# Side-chain replacements in a minibinder against a bacteriophage protein

The target is a bacteriophage protein from Burkholderiaceae, possibly a single domain of it.

Target sequence: MKAIVEQDLKEAAIAGTIKDFIIEEVEGGFILLTIFARSNVEHVLYTQRKRARTWVNVNSLLEFIVQYKPELPEVRVRLIRRSNN

Starting binder, 90 residues: MKEMVEFSMKRDKKGKYYITATIYDKNGNKTEALKGFFNLTPKEAIKKLADLVNKYGNLPKVKLTLTKEIHPETGEEYDAIVVTAEEDNQ

Computed backbone of the complex, before any changes:
Amino acid sequence: MKAIVEQDLKEAAIAGTIKDFIIEEVEGGFILLTIFARSNVEHVLYTQRKRARTWVNVNSLLEFIVQYKPELPEVRVRLIRRSNN
Amino acid sequence: MKEMVEFSMKRDKKGKYYITATIYDKNGNKTEALKGFFNLTPKEAIKKLADLVNKYGNLPKVKLTLTKEIHPETGEEYDAIVVTAEEDNQ
């Protein structure tokens, strides 16, 4: 899994190279995955403390991504349902 | 290993948004997929997406259905995605 920090996201937003955002449910909340142009590799947004930045509520995360790409072609939200393996 | 539910907002050729809901099995195969809530603005689509996630994000199992609803102001039919909990709760 590849990682980015918010500065990378800012630079990609300026360059217009952000292709997709994916919001993924994890323990304790939601993380942000970014896909850049000409790639399908998912990049997890990290904090400066080298761990995935996590939002408790999805509304806050949606507000966060709008500031980097206000006219999104697609936003996907992955919800992991709890079941027996 | 886990079943996944994915809600998305997508933009159509006219620049209007609609909502999709997809269920994937533990192998990553689509088992259900629906489109609904057509002709949304970006703001409406974001709100609808958040509402679905907040309402259904904690359910262990869900079922997707499509229904026709009537817009209260215009009287027009529209396609609504209805998410229901798997019944037989204990």

The site comprises a target strand from Glu74 to Ile80, its flanking loops, nearby Phe30, and a helix bearing Val58, Asn59, Leu62 and Val66. The binder's first strand pairs with the target strand, and its first helix lies alongside.

Every structure and binding outcome here is computed, not measured. Each design is built on and compared with the best so far, called the reference. Replacements are always in the binder.

## 1. Lys2Met + Glu6Pro + Phe7Gln

Loop residue Lys2 grazes target Arg81. In the first strand, Glu6 forms a salt bridge with target Arg78, while Phe7 pairs its backbone with Val77 and rests against Leu79.

Predicted binding falls sharply, and no reliable complex emerges. Proline cannot donate a backbone hydrogen bond and glutamine is less hydrophobic than phenylalanine, so either could disturb the pairing, though their effects are not separated.

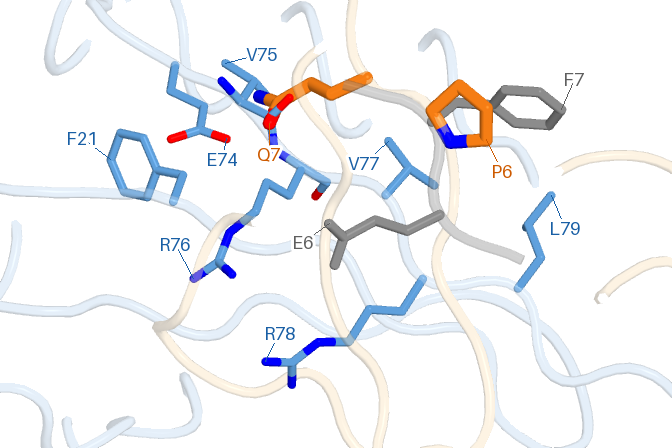
Phe7Gln and Glu6Pro overlaid on the reference pose near target Arg76 to Leu79, with old side chains gray, new ones orange and target residues blue. In every panel, a dashed line is a polar contact in that particular model; some don't hold up in repeat predictions, and the text doesn't count them.

## 2. Ser8Phe

Ser8, in the first strand, touches target Arg76.

The variant probably binds about as tightly as the reference. The ring reaches target Glu74, Val75 and Arg76, but covering this largely charged surface seems to earn little.

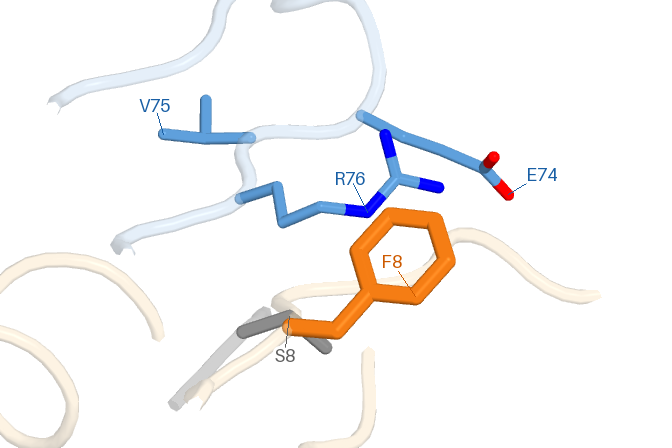
Ser8Phe beside target Glu74, Val75 and Arg76.

## 3. Glu6Leu + Phe7Asn + Leu49Ile

Strand residues Glu6 and Phe7 engage target Arg76 through Leu79, and helix residue Leu49 lies against target Val75 and Val77.

The prediction is a severe regression, with no dependable placement of the binder. Losing the salt bridge, making position 7 polar and reshaping a hydrophobic contact may each contribute.

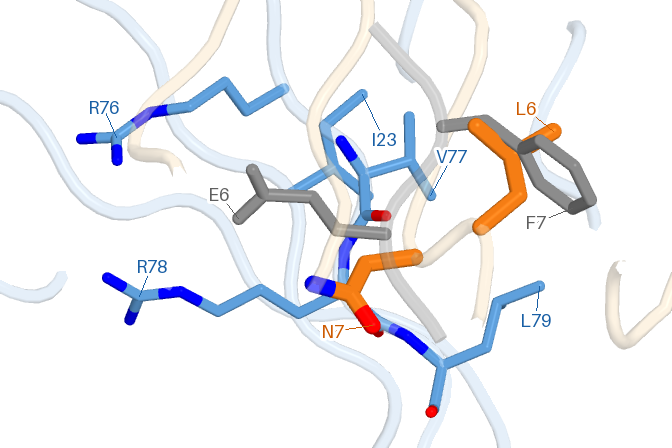
Phe7Asn and Glu6Leu overlaid on the reference pose near target Arg76 to Leu79.

## 4. Met4Asp + Met9Ile + Arg11Phe

All three sit in the first strand. Met4 contacts target Arg78, while Met9 and Arg11 touch and form backbone hydrogen bonds with target Val75 and Pro73, respectively.

The modelled effect is strongly unfavorable, and the binder's position becomes uncertain. Aspartate suits strands poorly and branched isoleucine may not fit where flexible methionine does, but no single cause can be assigned.

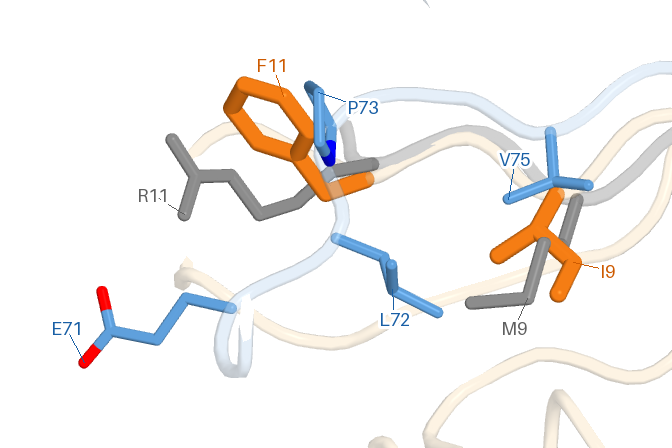
Met9Ile and Arg11Phe near target Glu71, Leu72, Pro73 and Val75.

## 5. Ala50Val

Ala50, in the binder's helix, lightly brushes target Val58, Asn59 and Leu62.

On this prediction, binding would be essentially no different. Valine settles against target Val58 and Asn59, but binder Asn54 loses its hydrogen bond to Asn59. The gain and loss may cancel.

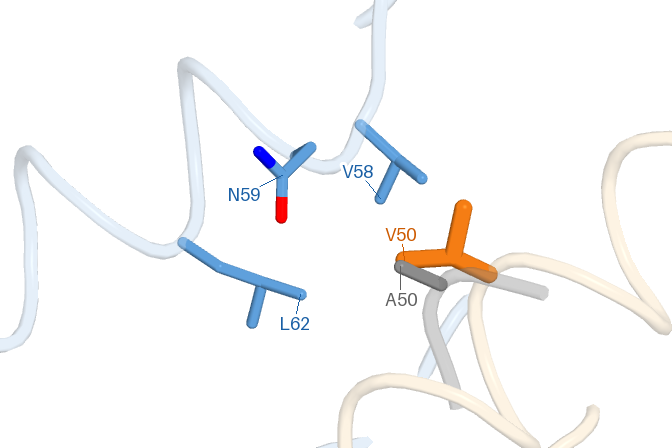
Ala50Val facing target Val58, Asn59 and Leu62.

## 6. Pro60Glu

Pro60 lies in a binder loop, in marginal contact with target Arg82.

Predicted binding moves upward, and this design becomes the reference. Glu60 only skims target Arg82, Ser83 and Asn84, but binder Ile46 now reaches target Val66, and binder Tyr56 meets Leu79. A freer loop or a negative charge near the target's arginines may help the binder settle, although no new salt bridge appears.

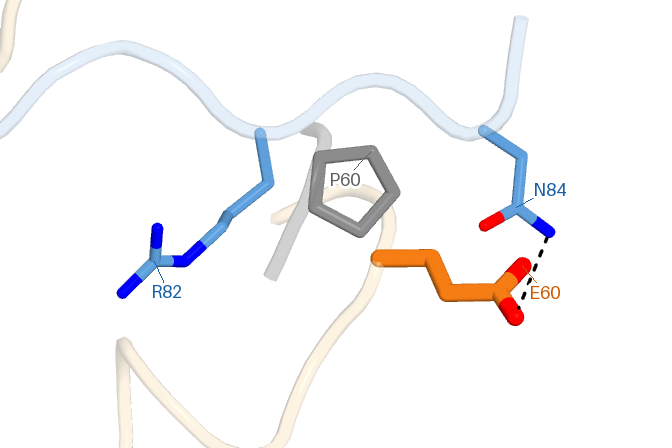
Pro60Glu near target Arg82 and Asn84, with the previous binder overlaid on the new pose.

## 7. Lys10Val

Lys10, in the first strand, lies against target Glu74 and forms a salt bridge with it.

This replacement probably leaves the binder holding less tightly. Valine still touches Glu74, and binder Val5 gains contact with target Arg81, but the charge pair is gone. That loss likely outweighs valine's preference for strands.

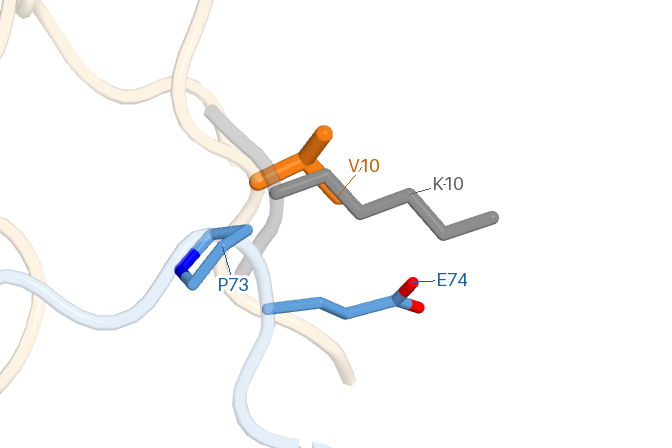
Lys10Val beside target Pro73 and Glu74.

## 8. Ala50Ser

In the reference, helix residue Ala50 makes glancing contact with target Asn59 and Leu62.

The computed result is a regression, even though serine forms a hydrogen bond to Asn59. Since valine is tolerated here, the position may prefer a nonpolar side chain, with the new bond failing to repay the cost of taking a hydroxyl out of water.

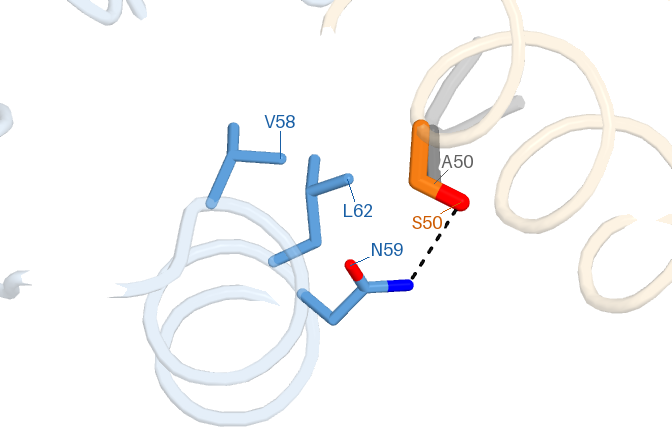
Ala50Ser facing target Val58, Asn59 and Leu62.

## 9. Glu3Leu + Met9Lys + Glu60Gln

In the first strand, Glu3 holds target Arg81 through backbone pairing and a salt bridge, and Met9 pairs with and covers target Val75. Loop residue Glu60 skims target Arg82 to Asn84.

The predicted effect is highly unfavorable, leaving no trustworthy complex. The set removes negative charge near the target's arginines and puts a positive charge at a hydrophobic contact. Either could be responsible.

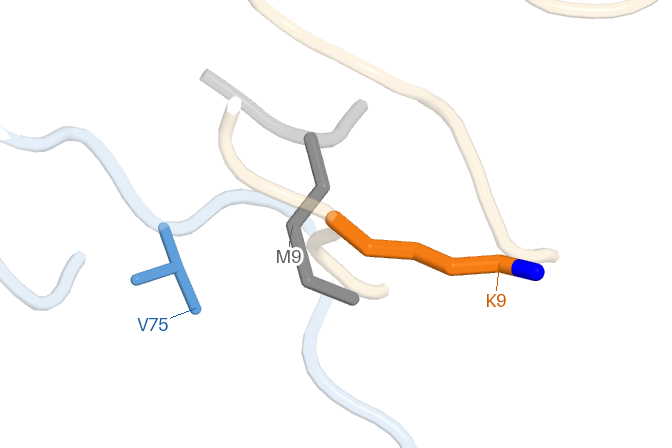
Met9Lys overlaid on the reference pose beside target Val75.

## 10. Val62Pro

Binder Val62, in the fourth strand, only just reaches target Arg81.

On this prediction, binding would be stronger, and the design becomes the reference. Proline rests against target Arg82. Binder Met4 gains contact with target Leu79 and Ile80, and binder Val5 with Arg81, while binder Ile46 leaves Val66. The rigid ring may seat this end of the interface more closely.

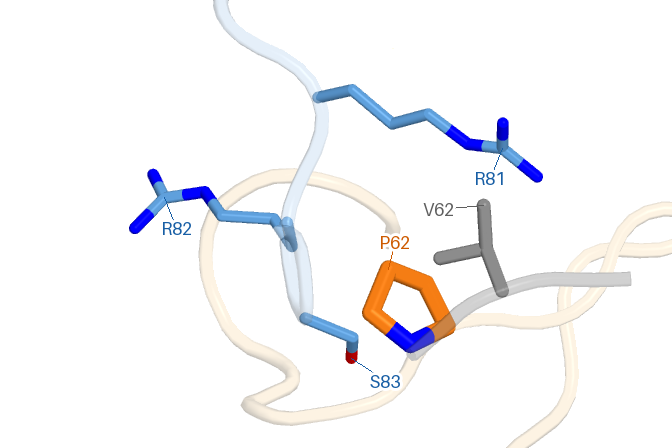
Val62Pro near target Arg81, Arg82 and Ser83.

## 11. Lys26Tyr

Lys26 occupies a binder loop and has no persistent contact with the target.

Computed binding drops steeply. Tyrosine makes no lasting contact either, yet binder Lys2, Met4 and Val5 lose their contacts with target Ile80, Leu79 and Arg81, respectively. The effect appears indirect, and the contacts do not reveal its cause.

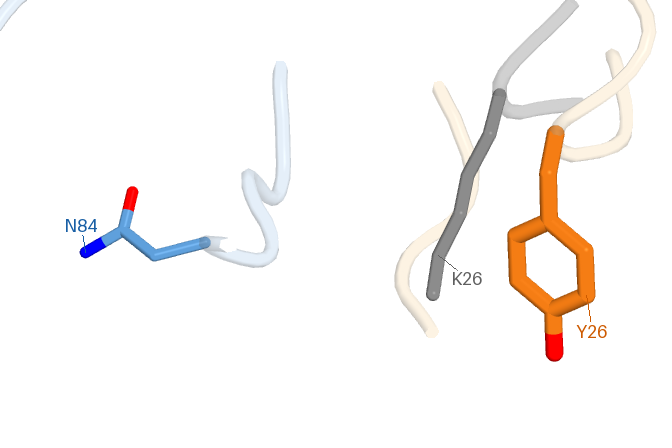
Lys26Tyr shown with target Asn84.

## 12. Ile46Leu

Ile46, in the binder's helix, leans on target Leu62.

The variant is expected to bind about as tightly, so the reference stands. Leucine keeps the Leu62 contact and adds target Val66. This hydrophobic patch apparently accepts either shape.

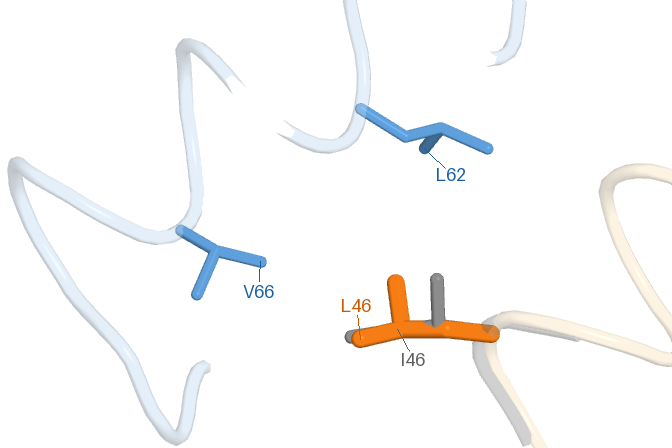
Ile46Leu against target Leu62 and Val66.

## 13. Glu3Asp + Arg11Met + Pro42Gln

In the first strand, Glu3 makes backbone and salt-bridge contacts with target Arg81, and Arg11 pairs with target Pro73. Helix residue Pro42 touches target Glu71.

The prediction is an improvement, and all three replacements enter the reference. Asp3 keeps the salt bridge without the backbone bond, Met11 preserves the Pro73 contacts, and Gln42 hydrogen-bonds to the backbone of target Pro70 and Leu72. Binder Met1 gains target Arg78, while binder Lys2 and Met4 release Ile80, and Met4 also leaves Leu79. Anchoring the target loop through glutamine is a plausible benefit, but no variant isolates it.

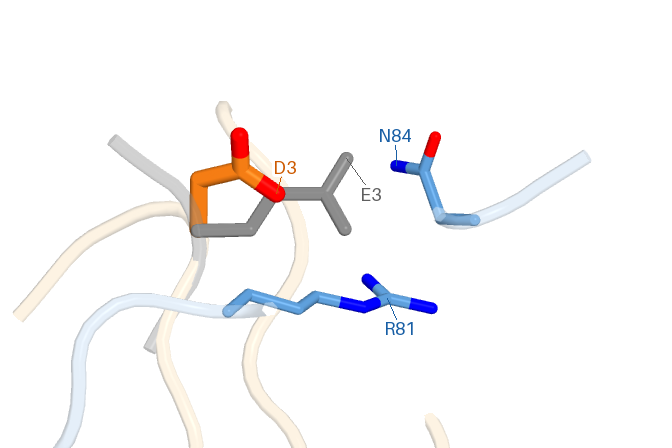
Glu3Asp near target Arg81 and Asn84.

## 14. Val53Ala

Helix residue Val53 nestles among target Phe30, Val58, Val77 and Leu79.

The modelled effect is markedly unfavorable. Alanine retains only Val58 and Val77, probably leaving the hydrophobic pocket underfilled. Binder Tyr17 and Ala50 gain contacts, but binder Met1 and Ile23 lose theirs with target Arg78 and Arg81, and binder Tyr56 loses its hydrogen bond to Arg82.

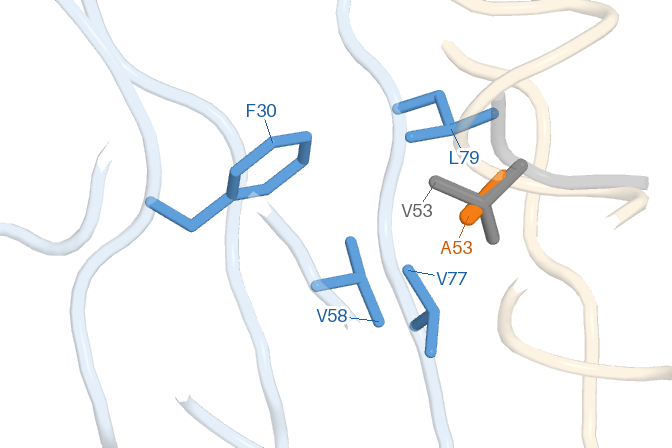
Val53Ala among target Phe30, Val58, Val77 and Leu79.

## 15. Gln42Arg + Ala50Val + Asn54Glu

Along the binder's helix, Gln42 bonds to the backbone of target Pro70 and Leu72, Ala50 brushes the target helix, and Asn54 hydrogen-bonds to target Asn59.

On this prediction, binding would be weaker. Arg42 bonds only to Pro70, Val50 meets target Val58 and Asn59, and Glu54 has no stable partner. Binder Leu49 also loses target Val75, and binder Gly57 its bond to Arg82. Ala50Val alone is neutral in an earlier reference, which points tentatively to the other replacements or their combination.

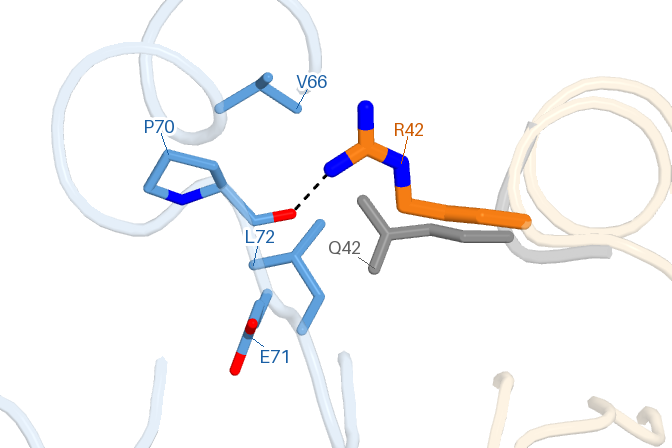
Gln42Arg near target Val66, Pro70, Glu71 and Leu72.

## 16. Val53Trp

Binder Val53 fills the pocket lined by target Phe30, Val58, Val77 and Leu79.

Predicted binding declines greatly, and no credible complex is obtained. Tryptophan is probably too bulky. Together with the alanine result, this suggests a pocket with a narrow tolerance for size.

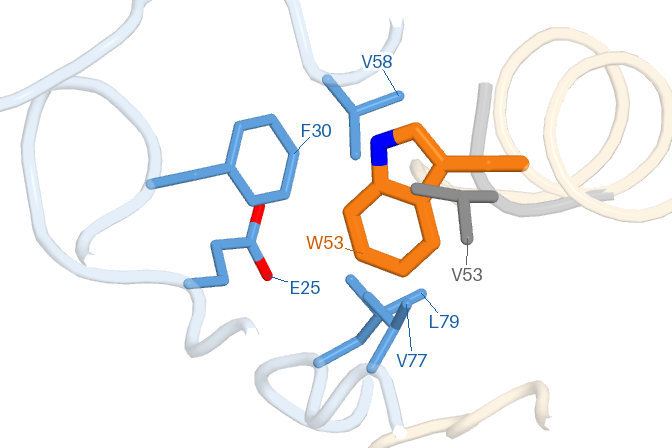
Val53Trp overlaid on the reference pose among target Glu25, Phe30, Val58, Val77 and Leu79.

## The best design and what the target favors

Design 13 is the best overall, carrying Glu3Asp + Arg11Met + Pro42Gln + Pro60Glu + Val62Pro. Its interface is modelled with confidence, and it is predicted to bind far better than the starting binder.

Final sequence: MKDMVEFSMKMDKKGKYYITATIYDKNGNKTEALKGFFNLTQKEAIKKLADLVNKYGNLEKPKLTLTKEIHPETGEEYDAIVVTAEEDNQ

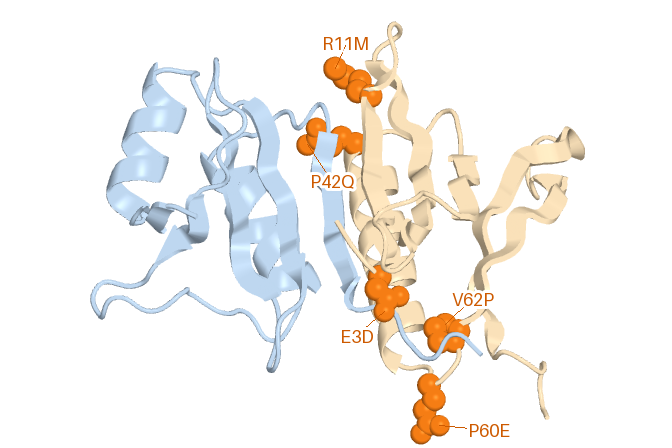
The final complex, with the target pale blue, the binder pale orange and side chains that differ from the start as orange spheres.

The predictions favor an intact binder strand in which positions 5, 7, 9 and 11 pair with target Leu79, Val77, Val75 and Pro73. They favor keeping hydrophobic Phe7 and Met9 and acidic residues at 3 and 6, opposite target Arg81 and Arg78, although these positions change only in combinations. The evidence is more direct for a positive charge at 10, opposite target Glu74.

On the binder's helix, the favored pattern is a valine-sized hydrophobe at 53, leucine retained at 49, isoleucine or leucine at 46, and alanine or valine at 50. Gln42 and Asn54 supply hydrogen bonds, though their separate value is untested. Near target Arg82, glutamate at binder position 60 and proline at 62 each improve predicted binding.

The predictions argue against shrinking or greatly enlarging Val53, removing the charge at 10, and placing serine at 50 or tyrosine at 26. Combinations that put proline, polar or charged residues into the strand's core also fare poorly. Extra contact alone, as at positions 8 and 46, brings no predicted gain.